# A nanobody against limonene-1,2-epoxide hydrolase

The surface this nanobody covers on bacterial limonene-1,2-epoxide hydrolase combines a helical stretch rich in charged and polar side chains, a loop bearing a phenylalanine, neighbouring strands and the C-terminal tail. All structures here are computed, and every effect on binding is a judgement drawn from a prediction model's assessment of the interface, with nothing measured.

Target sequence: MIEIKSPAVEQWFECWNSGNIEDLPIADDFTHTSPFGTIEGKKRYLEIVAKNKQDFLGNTLIVTKQITEGTHVCVQFEQSNKNTGLEMTVCEWYELEGDVIKSIRSFYNIGNAEITG

Starting nanobody: EVQLVESGGGLVQPGGSLTLSCAASGFTSSNLIFAWYRQAPGKKRELVAGISAGGYTKYMDSVKGRFTISRDNAKNSVYLQMNSLRAEDTAVYYCATAEPNPGFYLSENSMDLWGQGTLVTVSS

Structure prediction before any mutation:
């Protein structure tokens, strides 16, 4: 794992790698955009993640590239989950506001999605 | 009032087709995910199909190639085209919606709003 120079972005990965989502360093008006849509607000984001925590257990995120320009950070990482067999490459753009992440735009190949149930 | 209203259910012969509609009212649905669930008598409710805000879809294995989920954001509506219907497709079909999540998970307990359901009966 390469060194992440932004403390907020470093904490983001530490939280996800440890499963401690309560300490995510995100702004009150945080937004998260992925191929599946946009989530607005810290409270709502944490609620959605908590609802789906069973699917996030066992994730390992390994940063492979990082580019920083001003208050923006772009990170490429490999995500895997031994419980589900998931493996994917993700690129995320982080917008920083002081010591917290204001917004993220996440890019990844969605492949063939599976229906659970 | 905020609600989802399903329509299009009915009685159909095996091999027939139906189109289910789900109309969202009282809110803008373009950023939401939608799913169709079904519940046959005496069975647990099960996911049939789901669609993301951007149009990505998932299907249960038994309906792949026969059912198609689609959405029309201008009409705040979601559809389930059901072809080659079988007796085991008989169920009450429910539309549900939720805010997106990064993994496109469609678990039943993640849904924020449910319709009342529409009955589909496949019988000769």
């Amino acid at each position: 794992m390469i060194e992440i120079k932004s403390p907020a972005v470093e904490q983001w990965f530490e939280c996800w790698n440890s499963g401690n989502i309560e300490d995510l360093p995100i702004a009150d008006d945080f937004t998260h955009t992925s191929p599946f849509g946009t989530i607005e607000g810290k409270k709502r984001y944490l609620e959605i993640v908590a609802k789906n925590k069973q699917d996030f257990l066992g994730n390992t995120l390994i940063v492979t590239k990082q580019i920083t320009e001003g208050t923006h950070v772009c990170v490429q990482f490999e995500q895997s989950n031994k419980n589900t067999g998931l493996e994917m490459t993700v690129c995320e753009w982080y917008e920083l506001e002081g010591d917290v992440i204001k917004s993220i735009r996440s890019f990844y190949n969605i492949g063939n999605a599976e229906i659970t149930g | 009032e905020v609600q989802l209203v399903e329509s299009g259910g009915g009685l159909v012969q095996p091999g027939g087709s139906l189109t289910l509609s789900c109309a969202a009212s009282g809110f803008t649905s373009s950023n939401l995910i939608f799913a169709w669930y079904r519940q046959a008598p005496g069975k647990k409710r099960e996911l049939v199909a789901g669609i993301s805000a951007g149009g990505y879809t998932k299907y249960m294995d038994s309906v792949k190639g026969r059912f198609t989920i689609s959405r029309d954001n201008a009409k705040n509506s979601v559809y389930l085209q059901m072809n080659s219907l079988r007796a085991e497709d008989t169920a009450v079909y429910y539309c549900a919606t939720a805010e997106p999540n990064p993994g496109f998970y469609l678990s039943e307990n993640s849904m924020d709003l449910w319709g009342q359901g529409t009955l589909v009966t496949v019988s000769s």

Residues are numbered sequentially along each chain, without an antibody numbering scheme. Initially, the binder's CDR2 loop rests on target Phe36 and the tail, while CDR3 reaches from the strands to the helical stretch. Each trial edits the parent, the best design so far.

Trial 1. The edits are proline 100 to tyrosine and aspartate 112 to tryptophan. The proline lies against target Gly37 and Thr38, and the aspartate forms salt bridges with target Arg44 and Lys51. The variant comes out behind in the prediction. It has no reliable placement, so contacts cannot explain why, though added bulk and lost charge are plausible causes.

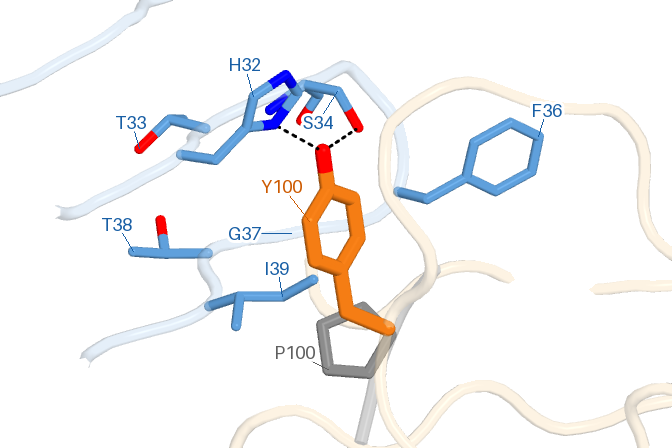
Proline 100 to tyrosine near target Gly37 and Thr38, with the old side chain gray, the new one orange and target residues blue. These views use one predicted model apiece and draw its polar contacts as dashes; the description keeps to bonds found in a majority of the models.

Trial 2. Tyrosine 105 to valine is paired with serine 107 to arginine. The tyrosine sits against target Asn52, Asp55 and Phe56, while the serine only grazes that asparagine. The prediction puts this design far ahead, and it becomes the parent. Valine keeps all three partners, arginine meets target Gln54 and forms a salt bridge with Asp55, and binder Asn101 gains contact with target Phe56. The new charge pair and a less crowded loop may both contribute.

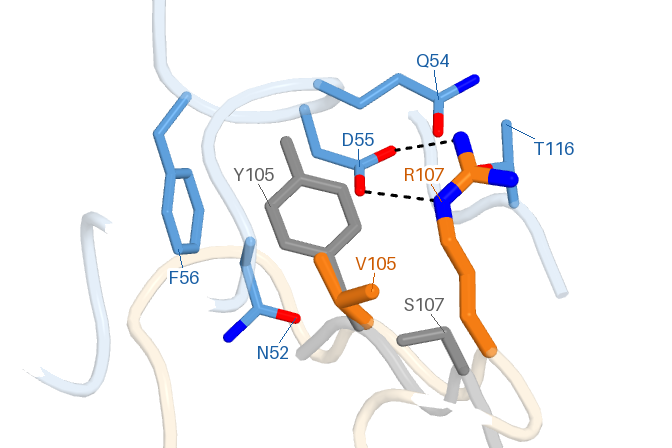
Tyrosine 105 to valine and serine 107 to arginine, with target Asn52, Gln54, Asp55 and Phe56.

Trial 3. Serine 110 and aspartate 112 both change to threonine. The serine hydrogen-bonds to target Lys51 and Asn52, and the aspartate pairs with target Arg44 and Lys51. The result falls behind the parent. Both threonines merely brush the helical stretch, suggesting that the lost polar bonds go uncompensated.

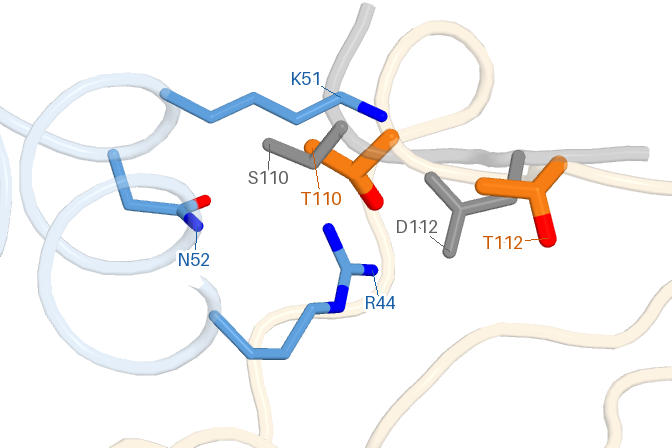
Serine 110 and aspartate 112 to threonine, with target Arg44, Lys51 and Asn52.

Trial 4. This trial combines proline 102 to phenylalanine, valine 105 to tyrosine and asparagine 109 to glycine. The proline contacts target His32 and Phe56, and its backbone hydrogen-bonds to target Tyr108. The valine touches target Asn52, Asp55 and Phe56, and the asparagine skims target Lys51. The combination comes out far behind, with no dependable binding geometry. Replacing a compact, rigid proline may disturb the loop, but the causes cannot be separated.

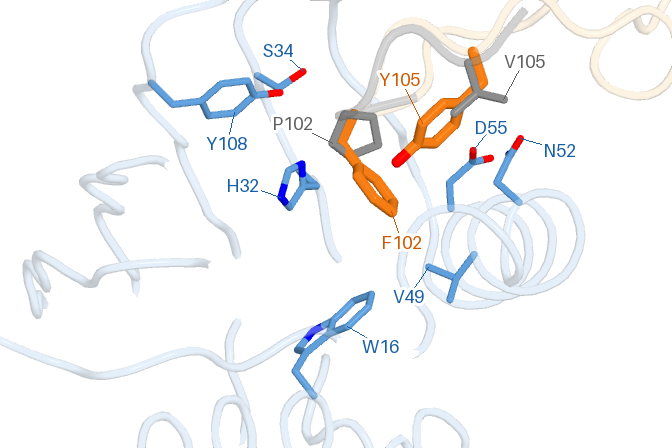
Proline 102 to phenylalanine and valine 105 to tyrosine, with target His32, Asn52, Asp55 and Tyr108.

Trial 5. Proline 102 to glutamate accompanies glycine 103 to lysine. The proline meets target His32, Phe56 and Tyr108, while the glycine lightly touches target Phe36, Phe56 and the tail. In the prediction, the pair lands far behind. No trustworthy complex emerges; two charges may be hard to accommodate among these aromatic rings.

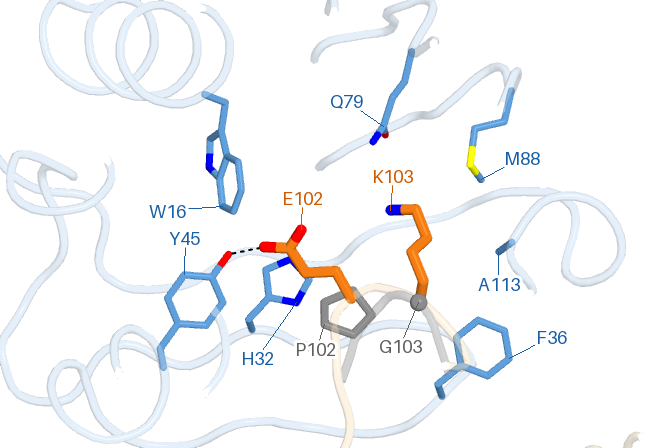
Proline 102 to glutamate and glycine 103 to lysine, with target His32, Phe36 and Gln79.

Trial 6. The edits are alanine 53 to proline and glycine 103 to tyrosine. Both old residues graze target Phe36, and the glycine also skims target Phe56 and the tail. This design comes out ahead, and both edits carry forward. Binder Pro53 stays peripheral, but Tyr103 lies against target Asp55, Phe56 and Leu86 and hydrogen-bonds to Gln79, while binder Val105 loses target Phe56. The ring plausibly fills unused space, although the proline could also help by stiffening CDR2.

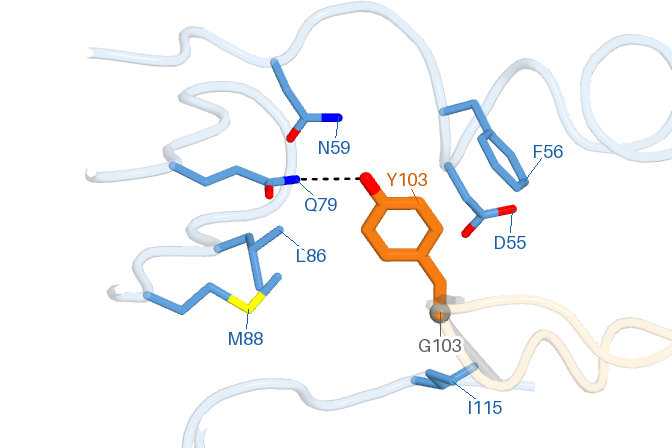
Glycine 103 to tyrosine, with target Asp55, Phe56, Gln79 and Leu86.

Trial 7. Serine 52 to threonine joins leucine 106 to asparagine. The serine rests on target Phe36, and the leucine hardly reaches target Ile115. The variant finishes far behind and cannot be placed with confidence. Crowding by threonine's extra methyl group or loss of leucine's hydrophobic support is possible, but contacts give no answer.

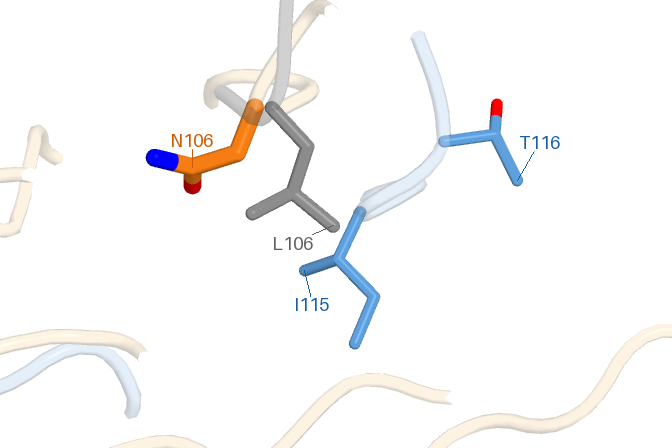
Leucine 106 to asparagine, with target Ile115 and Thr116.

Trial 8. CDR3 takes three edits: proline 100 to alanine, tyrosine 103 to phenylalanine and valine 105 to tyrosine. On the target, the proline touches Gly37, the tyrosine Asp55, Phe56, Gln79 and Leu86, and the valine Asn52 and Asp55. The prediction leaves this design far behind. Its position is uncertain, and a looser backbone, a missing hydroxyl and added bulk are all candidate causes.

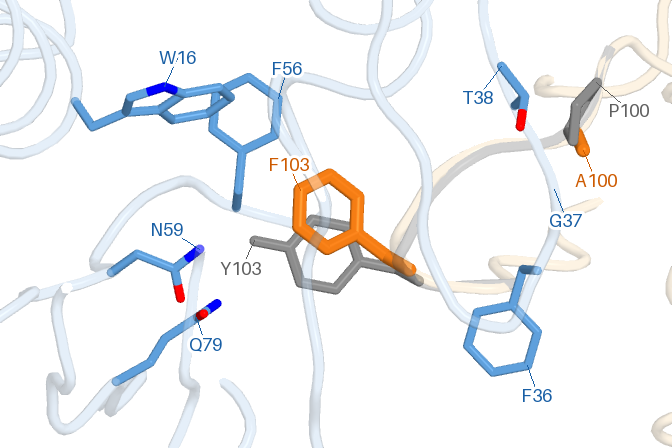
Tyrosine 103 to phenylalanine and proline 100 to alanine, with target Gly37, Phe56 and Gln79.

Trial 9. Proline 100 to methionine and asparagine 101 to serine alter residues that contact target Gly37 and Phe56, respectively. Together they come out far behind, without a credible bound arrangement. Tyrosine, alanine and methionine at binder position 100 have now all accompanied this uncertainty, so proline may shape the loop, though none was tested alone.

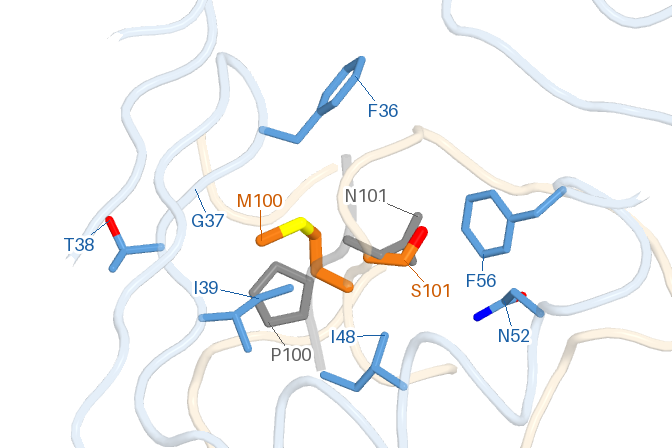
Proline 100 to methionine and asparagine 101 to serine, with target Gly37 and Phe56.

Trial 10. Asparagine 101 and aspartate 112 each change to threonine. The former touches target Phe56, and the latter pairs with target Lys51. The design comes out behind in the prediction. Binder Thr101 keeps its contact, but Thr112 has no stable partner. Elsewhere, binder Asn31 loses its hydrogen bond to target Thr38, binder Tyr56 trades target Pro35 and Phe36 for Gly111 and Glu114, and binder Pro53 settles on target Phe36. The missing salt bridge is a likely cost, alongside these shifts.

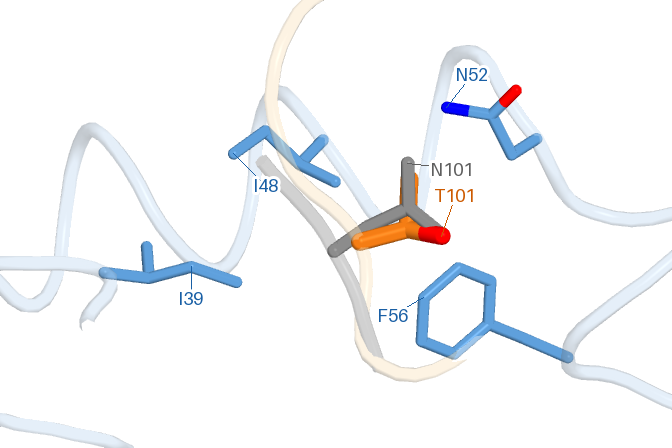
Asparagine 101 to threonine, with target Ile48, Asn52 and Phe56.

Trial 11. Arginine 107 to asparagine comes with aspartate 112 to leucine. The arginine bonds to target Gln54 and Asp55, and the aspartate to target Lys51. This pair trails far behind the parent. The asparagine hydrogen-bonds to target Asn52, and binder Gly55 gains a backbone bond to target Thr116, but the leucine makes no lasting contact. Binder Tyr103 and Val105 also lose some packing. Removing two salt bridges probably outweighs the gains.

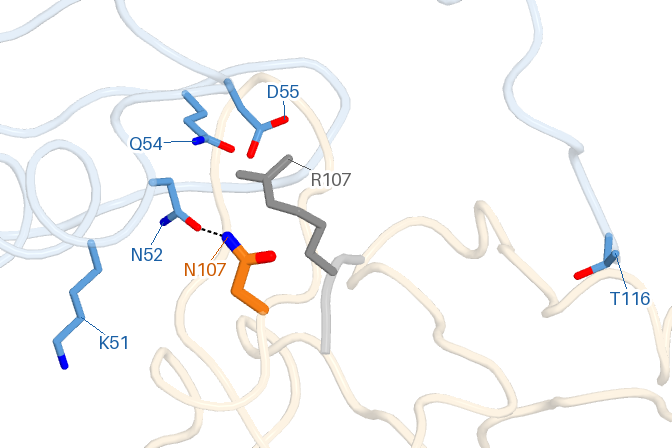
Arginine 107 to asparagine, with target Asn52, Gln54 and Asp55.

Trial 12. The edits are proline 53 to glycine and tyrosine 103 to lysine. The proline grazes target Phe36, while the tyrosine engages target Asp55, Phe56, Gln79 and Leu86. The prediction places the variant behind. Glycine remains marginal, lysine keeps only target Phe56, and binder Val105 loses target Asn52. A flexible chain seems a poor substitute for the broad ring, though a looser CDR2 may contribute.

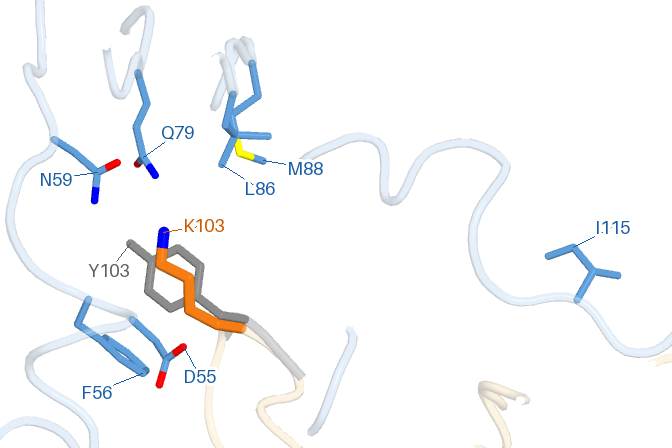
Tyrosine 103 to lysine, with target Asp55, Phe56, Gln79 and Leu86.

Trial 13. Proline 53 to leucine, serine 110 to glutamate and aspartate 112 to tyrosine are made together. The proline brushes target Phe36, the serine hydrogen-bonds to target Asn52, and the aspartate pairs with target Lys51. The result comes out far behind. No placement is reliable enough to interpret, but larger side chains may fit poorly where short polar ones served.

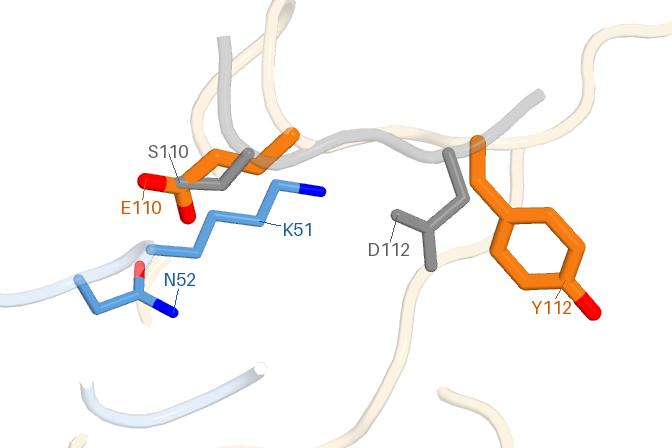
Serine 110 to glutamate and aspartate 112 to tyrosine, with target Lys51 and Asn52.

Trial 14. Tyrosine 103 to glycine, valine 105 to tyrosine and arginine 107 to serine restore the starting CDR3. The outgoing residues together cover target Asn52, Gln54, Asp55, Phe56, Gln79 and Leu86. The reversal ends far behind in the prediction. Glycine makes only glancing contacts, the new tyrosine meets target Asp55 and Phe56, and serine offers target Asp55 a hydrogen bond in place of a salt bridge. Because binder Pro53 remains, it appears unable to sustain the earlier gains alone.

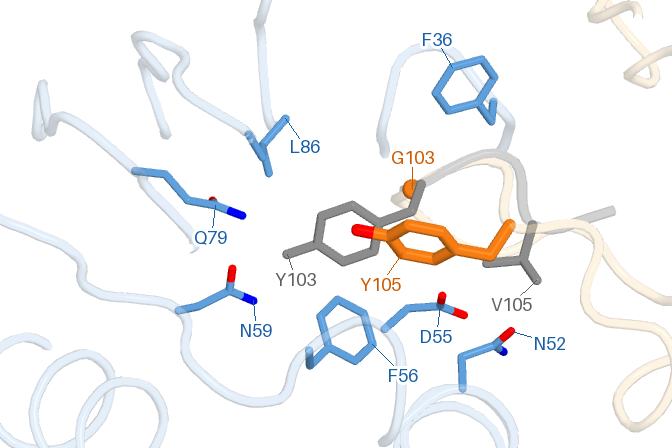
Tyrosine 103 to glycine and valine 105 to tyrosine, with target Asp55, Phe56, Gln79 and Leu86.

Trial 15. This trial makes glutamate 99 to aspartate, tyrosine 103 to phenylalanine and valine 105 to alanine. The glutamate contacts target Arg44 and Ile48, the tyrosine's partners include target Gln79 and Leu86, and the valine touches target Asn52 and Asp55. The design comes out behind. Aspartate preserves the salt bridge to target Arg44 but loses Ile48, and alanine scarcely reaches the surface. Phenylalanine keeps target Asp55 and Phe56 while exchanging Gln79 and Leu86 for Trp16, Val49 and Asn52. Binder Asn101 and Pro102 lose target Phe56, so the tyrosine hydroxyl may help orient both ring and loop.

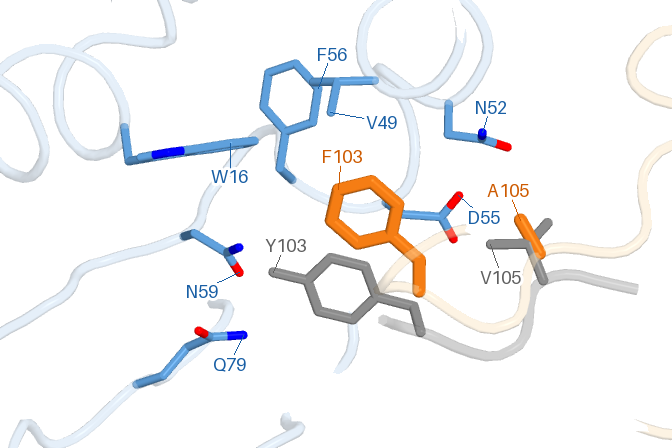
Tyrosine 103 to phenylalanine and valine 105 to alanine, with target Trp16, Val49, Asn52 and Gln79.

Trial 16. The edits are phenylalanine 34 to methionine, lysine 58 to arginine and glutamate 99 to proline. The phenylalanine has no consistent target contact, the lysine rests on target Ile115, and the glutamate touches target Ile48 and forms a salt bridge with Arg44. The variant comes out ahead in the prediction, and all three edits are kept. Methionine likewise lacks a partner, arginine hydrogen-bonds to target Asn112 and touches Ala113, and proline lies against target Arg44 and Ile48. New tail contacts or a stiffer CDR3 may offset the lost salt bridge.

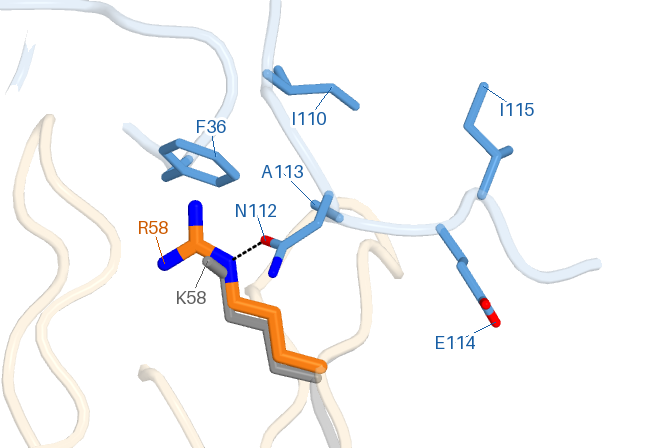
Lysine 58 to arginine, with target Asn112, Ala113 and Ile115.

The best design overall carries the edits of trials 2, 6 and 16. It comes out far ahead of the start, with a confidently predicted interface.

Final nanobody: EVQLVESGGGLVQPGGSLTLSCAASGFTSSNLIMAWYRQAPGKKRELVAGISPGGYTRYMDSVKGRFTISRDNAKNSVYLQMNSLRAEDTAVYYCATAPPNPYFVLRENSMDLWGQGTLVTVSS

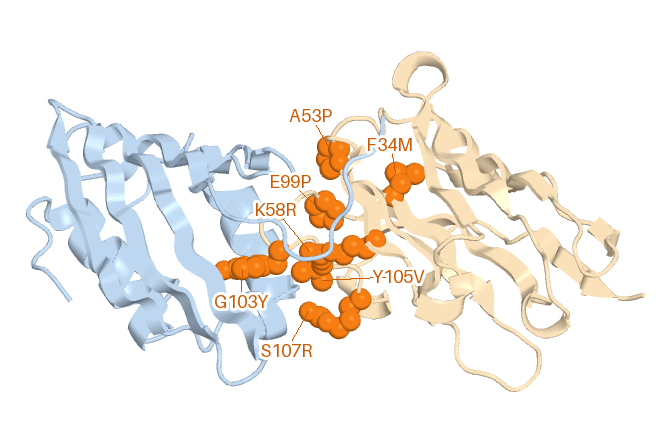
The final complex, with the target pale blue, the binder pale orange and side chains that differ from the start as orange spheres.

The predictions favor a binder whose CDR3 carries most of the interface, although no edit was tested singly. They favor prolines at binder positions 100 and 102, against target Gly37 and His32, and a tyrosine at 103 that both covers target Phe56 and Leu86 and hydrogen-bonds to Gln79. Along the helical stretch, they favor a compact valine at binder position 105, arginine at 107 opposite target Asp55, serine at 110 beside target Asn52, and aspartate at 112 opposite target Lys51. Binder position 99 can do without a charge. In CDR2, the preferred design holds a small Ser52 and an aromatic Tyr56 against target Phe36, with binder Arg58 reaching the tail.

The changes to avoid, on these predictions, are replacing the binder's prolines at 100 and 102, removing the ring or hydroxyl at 103, returning a bulky ring to 105, enlarging 110, and neutralizing the charges at 107 and 112.